# Antibody substitutions against a Paenibacillus DUF2190 domain-containing protein

Target sequence: MQIVRSGKNADNVPIIVWLAMADSQTIAYGDLIQINGTSRKGEAAVAASTTIVGIAQQAITTTTATAADVIPVAIVRREVVRMAVSQAGTKKTFADTDKYTTAYDLLNKTSIAPDDTTGGMCYVQAYDNTNNTVDVIFADANLANVG

Starting Fv, numbered sequentially along each chain: VH: QVQLVQSGAEVKKPGASVKVSCKASGYTFTEYYISWVRQAPGQGLEWMGVILPSGTTFYAQKLQGRVTMTTDTSTSTAYMELRSLRSDDTAVYYCAREDDNGFDVWGQGTTVTVSS VL: DIQMTQSPSSLSASVGDRVTITCRASEDINIYVSWYQQKPGKAPKLLIYAAKKLQTGVPSRFSGSGSGTDFTLTISSLQPEDFATYYCQQTLGPYTFGQGTKLEIK

The two are predicted to dock like this:
């Protein structure tokens, strides 16, 4: 996954926060991160998340996390983010009528689930049906207040 | 290794219900769809429905109102309950993980026999 | 629902033969077809997805082709372990399978 600001500002640097990571994580560069509601540490984002933070800028694997298990995360608040479109399920492609007003849910830390508009938070700004990606913004209500 | 292990065979009378379990291991359960497919004796495959990581479900129209699919993420287990059983519900019931490629991992199947 | 019609319903062939199984969709489903192999008493196994892409671990003698409404599974040189029933599946609407093709080895 990657932040795609309106596509016009190549020199924009995303806001970076350094986030302590939870136990039992396997995170790749570009994975979407949320805040665990109990530990308040970073973890892989899941469907129906209400605590999304941003895009991991470093890979990490944790089993029992320590104070050293901290990674940079690029904040997605007010950013356009390119997500993969899951080809599981029946909706495979996007059209202009899917933009702006329909909130699609995450499938996982890398992809949206186009079939799932229940509890969704991803609003489509643009799509690429050849490469199976969407450029989305996240609803403010589903973002963690990290800052 | 990635696998799905289903609960054992069931014998039921018409009008009863059955609940089949499907325990996943070897992958991150909350990242994939789980579909249920059944196969009557000597017949082809029939898709029953799907449950998404969010808990959202879509059921085959034929089964709408009689089937409930749920998951328990703490045990990595999917469940399919079929109610108001009839003799033509006799089948092998499979759970399958769905990724971008299709139903790439299947359970071993659970035989449900409905007889009076 | 989108109907998938397989042909033939059964066939017999010898080891080494080239075998072709077809599947027709009731409406345009682009490339959204998967093919499965099922042996007696076993769960189905995914062979081909997106009409022509080979699943990991599947022998290269299996291939798929087609788009729109007409799709083909081909086994280029039949082996004894290929005795099975084969199913196509569409994934564009609520999933439906073809009725199956039973392949028997002479």
């Amino acid at each position: 996954m990657q932040i795609v600001r309106s596509g016009k500002n190549a020199d924009n640097v995303p806001i970076i926060v350094w986030l302590a990571m939870a136990d039992s994580q396997t995170i790749a560069y570009g994975d979407l991160i949320q805040i665990n509601g109990t530990s308040r540490k970073g973890e892989a984002a899941v469907a129906a998340s209400t605590t999304i933070v941003g895009i991991a800028q470093q890979a990490i694997t944790t089993t029992t996390a320590t104070a050293a298990d901290v990674i940079p995360v690029a904040i997605v608040r007010r950013e356009v983010v390119r997500m993969a479109v899951s080809q599981a399920g029946t909706k495979k492609t996007f059209a202009d009528t899917d933009k702006y007003t329909t909130a699609y849910d995450l499938l996982n830390k890398t992809s949206i689930a186009p079939d799932d508009t229940t509890g969704g938070m991803c609003y489509v700004q643009a799509y690429d049906n050849t490469n199976n990606t969407v450029d989305v913004i996240f609803a403010d209500a589903n973002l963690a207040n990290v800052g | 290794q990635v696998q799905l292990v289903q609960s054992g065979a069931e014998v039921k009378k018409p009008g009863a219900s059955v609940k089949v379990s499907c325990k996943a291991s070897g992958y991150t359960f909350t990242e994939y769809y789980i579909s249920w497919v059944r196969q009557a004796p000597g017949q082809g495959l029939e898709w029953m429905g799907v449950i998404l990581p969010s808990g959202t479900t879509f059921y085959a129209q034929k089964l709408q109102g009689r089937v409930t699919m749920t998951t328990d993420t703490s045990t990595s287990t999917a469940y399919m309950e079929l109610r108001s059983l009839r003799s033509d519900d006799t089948a092998v019931y499979y759970c399958a993980r769905e990724d971008d490629n299709g139903f790439d991992v299947w359970g071993q199947g659970t035989t449900v026999t409905v007889s009076s | 629902d989108i109907q998938m019609t397989q042909s033939p319903s059964s066939l017999s062939a010898s080891v080494g033969d080239r075998v072709t199984i077809t599947c027709r969709a009731s409406e345009d489903i682009n490339i959204y077809v998967s093919w499965y192999q099922q042996k007696p008493g076993k769960a189905p196994k995914l062979l081909i997805y997106a009409a022509k892409k080979l699943q990991t671990g599947v022998p290269s003698r299996f291939s798929g082709s087609g788009s729109g409404t007409d799709f083909t599974l081909t086994i280029s040189s039949l082996q004894p372990e290929d005795f099975a029933t084969y199913y196509c599946q569409q994934t564009l609407g609520p999933y439906t399978f073809g009725q199956g093709t039973k392949l028997e080895i002479k």

All structures and binding outcomes here come from computed predictions, not measurements.

## Step 1: serine in place of VL Thr91

VL Thr91, in CDR-L3, hydrogen-bonds through its backbone to target Lys92. Predicted binding is improved, making this variant the running best, the baseline until another improves on it. Serine bonds to the lysine through its side chain, perhaps because losing the methyl frees the hydroxyl to turn.

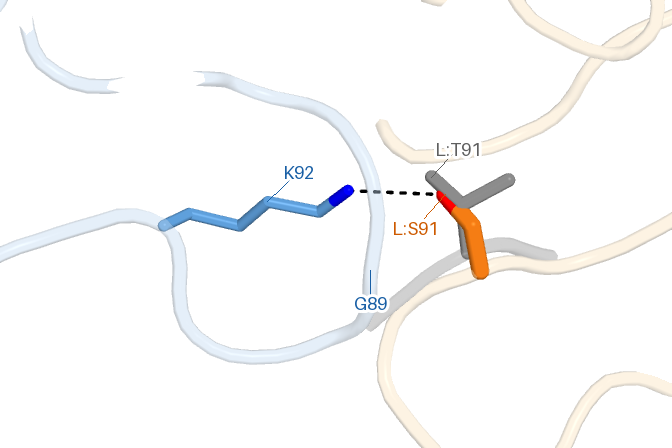
Serine in place of VL Thr91 near target Gly89 and Lys92, with the old side chain gray, the new orange and the target blue. Here and below, any dashes link polar atoms that lie close in one sampled model; the description keeps to bonds found in a majority of the models.

## Step 2: tryptophan in place of VH Leu52, lysine in place of VL Pro94

VH Leu52, in CDR-H2, rests against target Asp116, while VL Pro94, in CDR-L3, grazes target Thr90. Predicted binding is sharply reduced, and both substitutions are dropped. The model cannot place the Fv reliably. Added bulk or a loosened loop could be responsible.

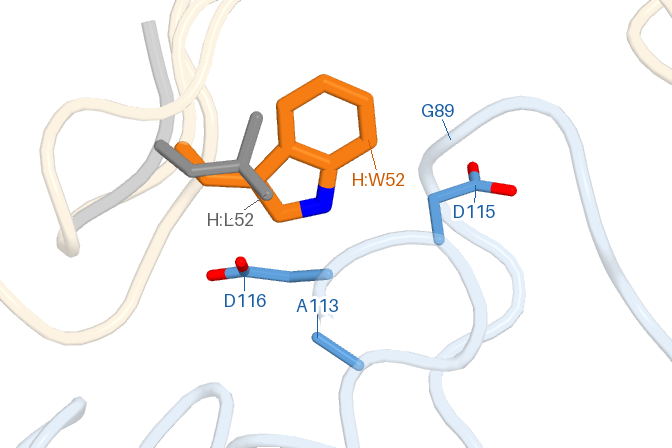
Tryptophan in place of VH Leu52, near target Gly89, Asp115 and Asp116.

## Step 3: asparagine in place of VH Glu31, threonine in place of VH Tyr33

In CDR-H1, VH Glu31 lies against target Asn108, and VH Tyr33 covers target Ala88 and Leu107. The pair greatly reduces predicted binding, leaving no dependable pose. Shortening both side chains may remove too much contact surface.

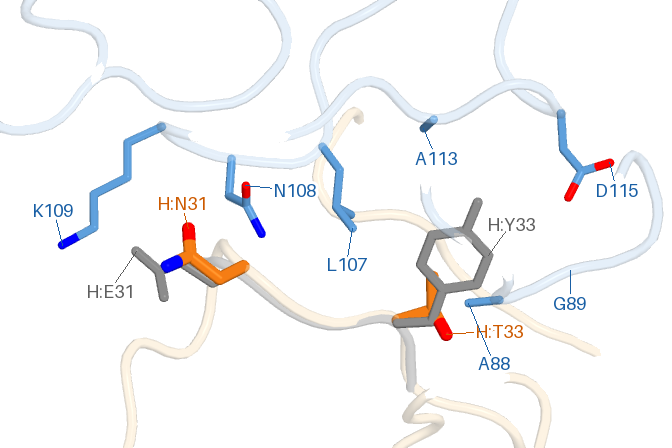
VH Asn31 and Thr33, overlaid on the earlier pose near target Ala88, Leu107 and Asn108.

## Step 4: leucine in place of VH Phe58, alanine in place of VL Gly93

VH Phe58, in CDR-H2, leans on target Asp115; VL Gly93, in CDR-L3, brushes target Thr90. Predicted binding is much reduced. The leucine makes no lasting contact and the alanine remains peripheral, although VH Leu52 now meets Asp115. Lost reach or a restricted CDR-L3 backbone might explain it.

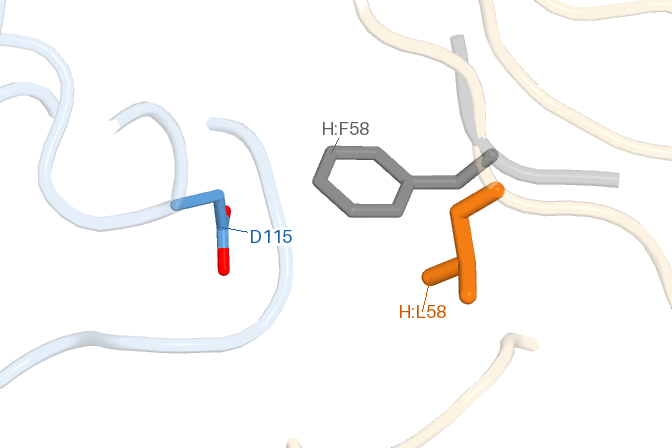
Leucine in place of VH Phe58, beside target Asp115.

## Step 5: methionine in place of VH Ser54, histidine in place of VH Asp100

VH Ser54, in CDR-H2, hydrogen-bonds to target Asp116. VH Asp100, in CDR-H3, bonds to target Ser86 and the Gln87 backbone, nestling against both. With these substitutions predicted binding is heavily reduced, and no trustworthy complex emerges. Methionine cannot stand in for a hydroxyl, and histidine may fit poorly where a compact carboxylate sat.

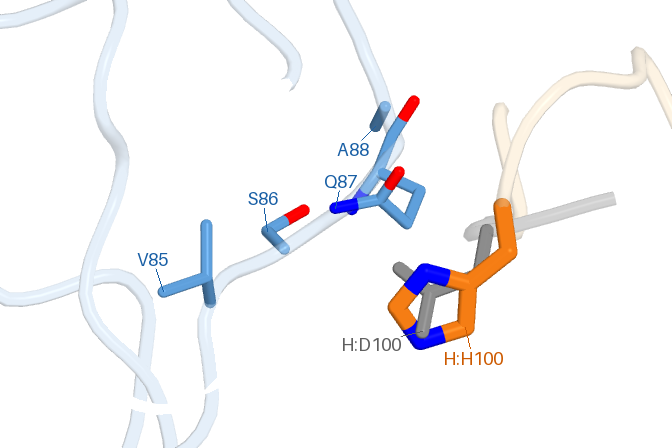
VH His100, overlaid on the earlier pose near target Ser86 and Gln87.

## Step 6: tryptophan in place of VH Leu52

Here the leucine touching target Asp116 changes alone. Predicted binding is strongly reduced, and the pose is uncertain. This substitution could therefore account for step 2 by itself, probably because the indole lacks room among its present neighbours.

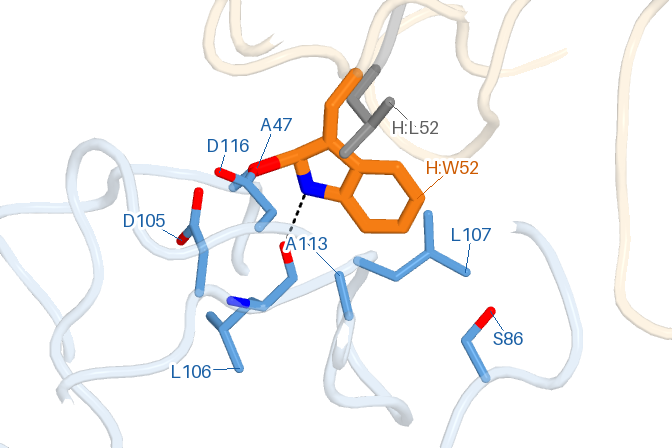
Tryptophan in place of VH Leu52, near target Leu107, Ala113 and Asp116.

## Step 7: glutamate in place of VL Tyr32, glutamine in place of VL Ser91

VL Tyr32, in CDR-L1, lies against target Lys92, to which VL Ser91 hydrogen-bonds. The result is a large reduction in predicted binding, with no convincing pose. Glutamate offers the lysine an opposite charge, but losing the ring or crowding position 91 may outweigh that.

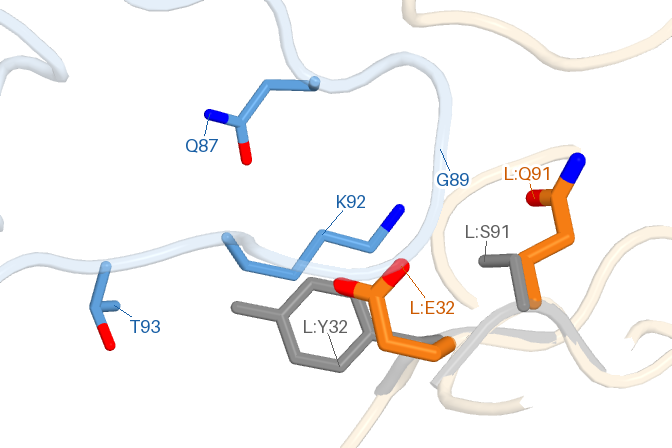
VL Glu32 and Gln91, overlaid on the earlier pose near target Lys92.

## Step 8: isoleucine in place of VH Tyr33, tryptophan in place of VH Leu52

VH Tyr33 covers target Ala88 and Leu107, and VH Leu52 touches target Asp116. Predicted binding is improved, and the pair joins the running best.

The isoleucine keeps only Ala88, while the tryptophan spans Asp115 and Asp116. VH Phe58 leaves Asp115, and VH Thr56 gains a hydrogen bond to target Thr118. Since tryptophan fared badly alongside Tyr33, the smaller isoleucine probably makes room for it.

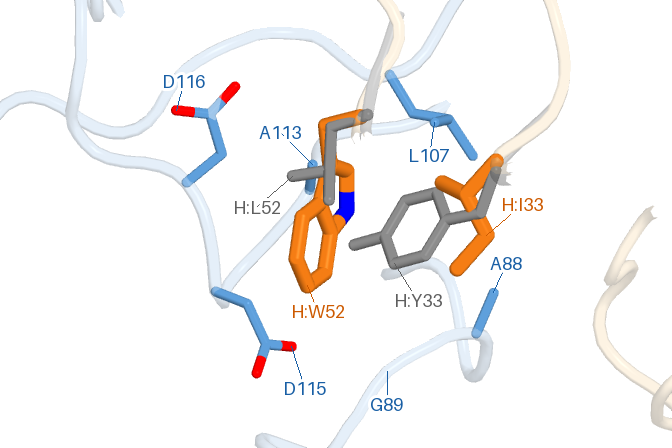
VH Ile33 and Trp52, near target Ala88, Leu107, Asp115 and Asp116.

## Step 9: asparagine in place of VH Thr56, isoleucine in place of VH Asp99

VH Thr56, in CDR-H2, hydrogen-bonds to target Asp116 and Thr118; VH Asp99, in CDR-H3, skims target Ala88. Predicted binding is reduced, so neither is kept. The asparagine preserves those bonds, the isoleucine stays marginal, and VH Asn101 gains a bond to target Lys92. The contacts do not explain the loss.

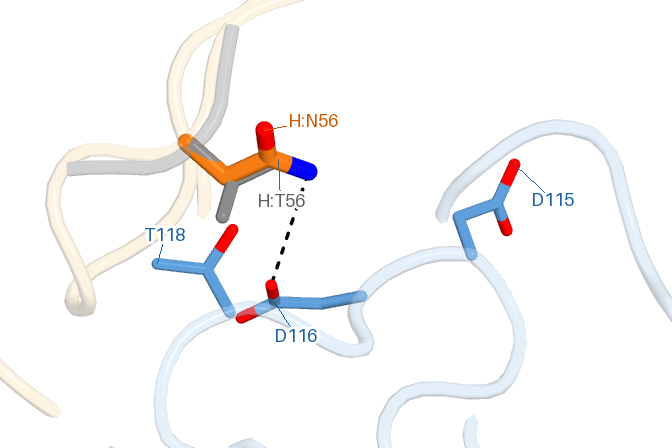
Asparagine in place of VH Thr56, near target Asp116 and Thr118.

## Step 10: valine in place of VL Tyr32, isoleucine in place of VL Gly93

VL Tyr32 supports target Lys92, and VL Gly93 sits at the edge of target Thr90. This combination reduces predicted binding severely, and the Fv finds no reliable placement. Valine may be too short to support the lysine, or isoleucine may strain the loop.

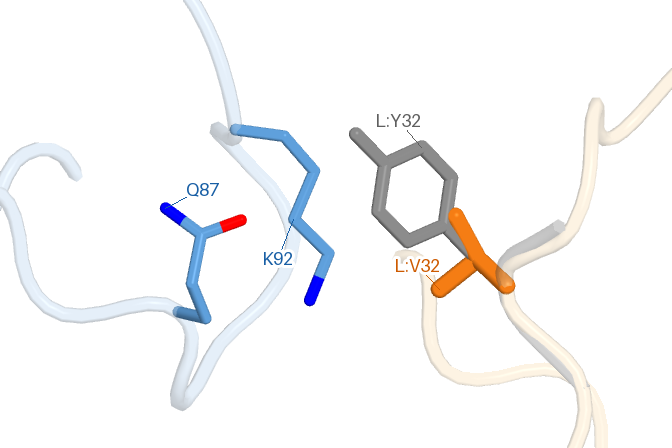
VL Val32, overlaid on the earlier pose near target Gln87 and Lys92.

## Step 11: arginine in place of VH Phe58, lysine in place of VL Pro94

VH Phe58 now has no persistent contact, and VL Pro94 only grazes target Thr90. Predicted binding is improved, and both substitutions are carried forward.

The arginine forms a salt bridge with target Asp115 and hydrogen-bonds to its backbone and to Thr90. VH Trp52 gains contact with target Gly89 and VH Ser54 with target Thr118, while VL Ser91 now bonds to target Lys92 through its backbone. The new lysine remains peripheral. Charge pairing is a plausible explanation, though neither substitution is tested alone.

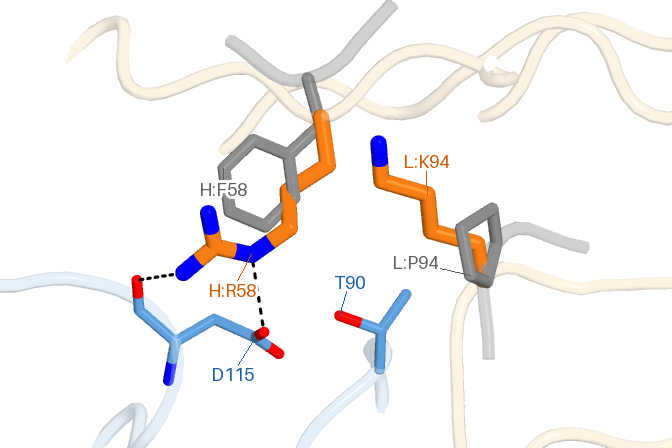
VH Arg58 and VL Lys94, near target Thr90 and Asp115.

## Step 12: asparagine in place of VH Ser54, phenylalanine in place of VL Tyr95

VH Ser54 bonds to target Asp116 and touches Thr118. VL Tyr95, in CDR-L3, lies over target Gly89 and Thr90, hydrogen-bonding to the glycine's backbone. Predicted binding is drastically reduced, with no credible pose. Both substitutions remove a hydroxyl, and either loss could matter.

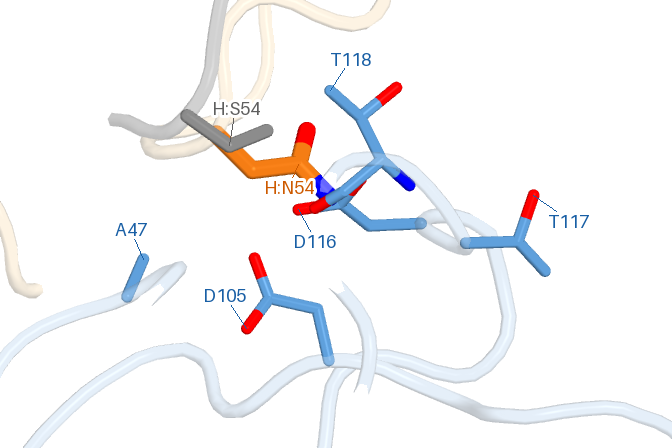
VH Asn54, overlaid on the earlier pose near target Asp116 and Thr118.

## Step 13: tyrosine in place of VH Thr56, valine in place of VL Gly93

VH Thr56 bonds to target Asp116 and Thr118, while VL Gly93 hardly meets target Thr90. A steep reduction in predicted binding follows. The Fv shifts, neither new residue holds a contact, and VH Trp52, Ser54 and Arg58 each lose an interaction. Bulk at either site may displace the loops.

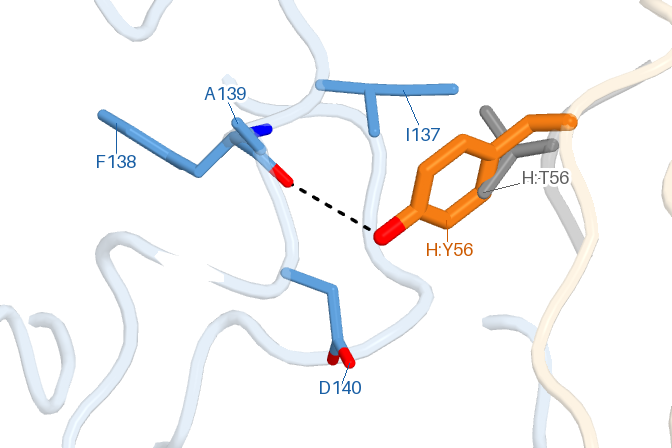
Tyrosine in place of VH Thr56, with the old binder overlaid on the new pose, near target Ile137 to Asp140.

## Step 14: tryptophan in place of VH Pro53, histidine in place of VH Arg58

In CDR-H2, VH Pro53 rests on target Leu107, and VH Arg58 links target Thr90 and Asp115. Predicted binding is greatly reduced. The tryptophan contacts target Val46 and Ala47 instead. Histidine keeps the bond to the Asp115 backbone but, shorter and mostly neutral, loses the salt bridge and Thr90. Either change could be costly.

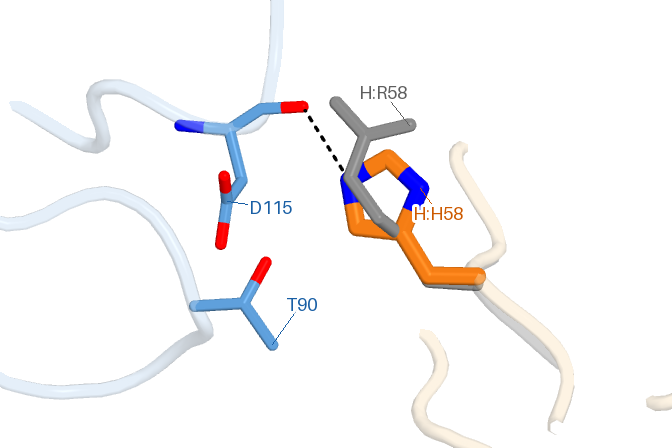
Histidine in place of VH Arg58, near target Thr90 and Asp115.

## Step 15: tyrosine in place of VH Ile33, leucine in place of VH Trp52

VH Ile33 touches target Ala88, and VH Trp52 covers target Gly89, Asp115 and Asp116. Restoring the starting residues leaves predicted binding much reduced. The tyrosine contacts a broader patch and hydrogen-bonds to Asp115, but the leucine misses Gly89 and VH Arg58 loses its salt bridge. Tyrosine may compete with arginine for the aspartate.

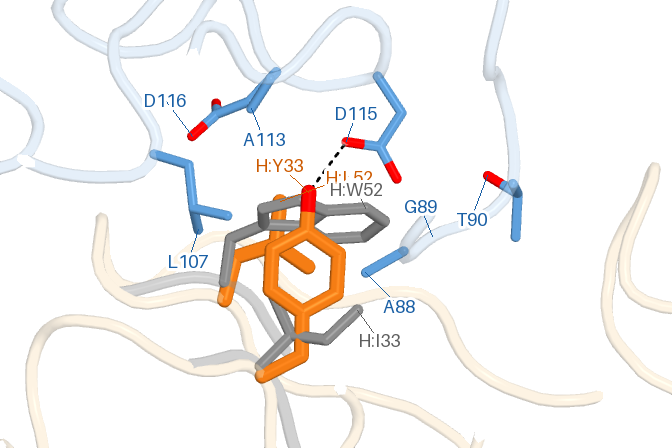
VH Tyr33 and Leu52, near target Ala88, Gly89, Asp115 and Asp116.

## Step 16: threonine in place of VL Ser91, tyrosine in place of VL Gly93

VL Ser91 bonds through its backbone to target Lys92, and VL Gly93 brushes target Thr90. Predicted binding is reduced, and the running best stands. The contacts are essentially the same and offer no explanation, although the direction agrees with the preference for serine in step 1.

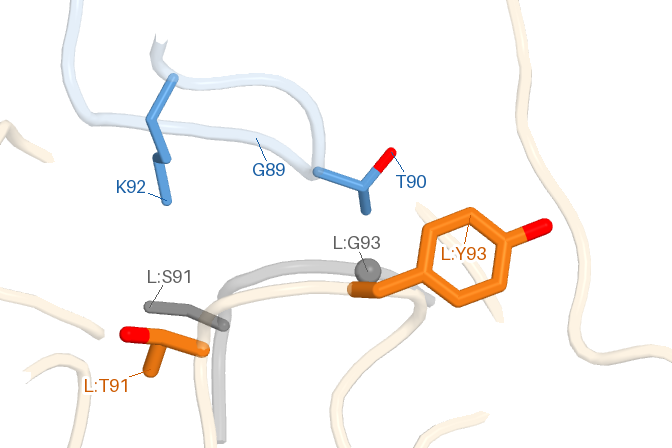
VL Thr91 and Tyr93, near target Thr90 and Lys92.

## The final design

The overall best comes from step 11 and carries VH Ile33, Trp52 and Arg58 with VL Ser91 and Lys94. Its predicted binding is greatly improved over the start, and its interface is modelled with confidence.

Final sequence: VH: QVQLVQSGAEVKKPGASVKVSCKASGYTFTEYIISWVRQAPGQGLEWMGVIWPSGTTRYAQKLQGRVTMTTDTSTSTAYMELRSLRSDDTAVYYCAREDDNGFDVWGQGTTVTVSS VL: DIQMTQSPSSLSASVGDRVTITCRASEDINIYVSWYQQKPGKAPKLLIYAAKKLQTGVPSRFSGSGSGTDFTLTISSLQPEDFATYYCQQSLGKYTFGQGTKLEIK

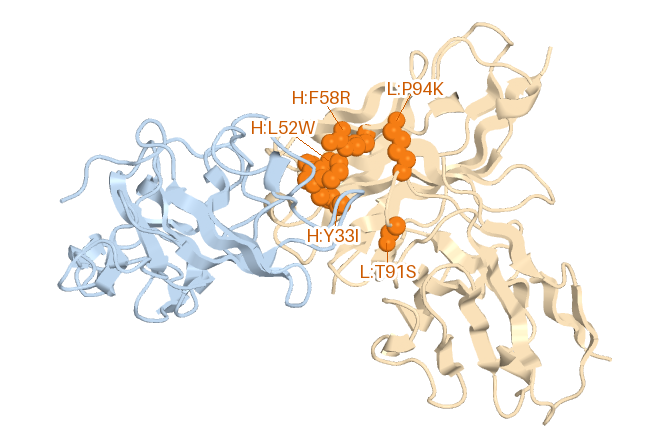
The final complex, with the target pale blue, the binder pale orange and substituted side chains as orange spheres.

## What the predictions favor

At the target's acidic Asp115–Asp116 loop, the predictions favor a long cation at VH 58, small hydroxyl side chains at VH 54 and 56, and tryptophan at VH 52 paired with isoleucine at VH 33. Nearby, VH Pro53 and Glu31 cover target Leu107 and Asn108.

Along the target's Gln87–Lys92 loop, VH Asp100, VH Glu98 and VL Tyr95 supply hydrogen bonds to the backbone. Target Lys92 appears best served by an aromatic ring at VL 32 and serine at VL 91.

The clearest thing to avoid is VH Trp52 alongside Tyr33. Removing the interface hydroxyls or enlarging VL Gly93 also accompanies reduced predicted binding, though those substitutions come only in pairs, so their individual costs remain uncertain.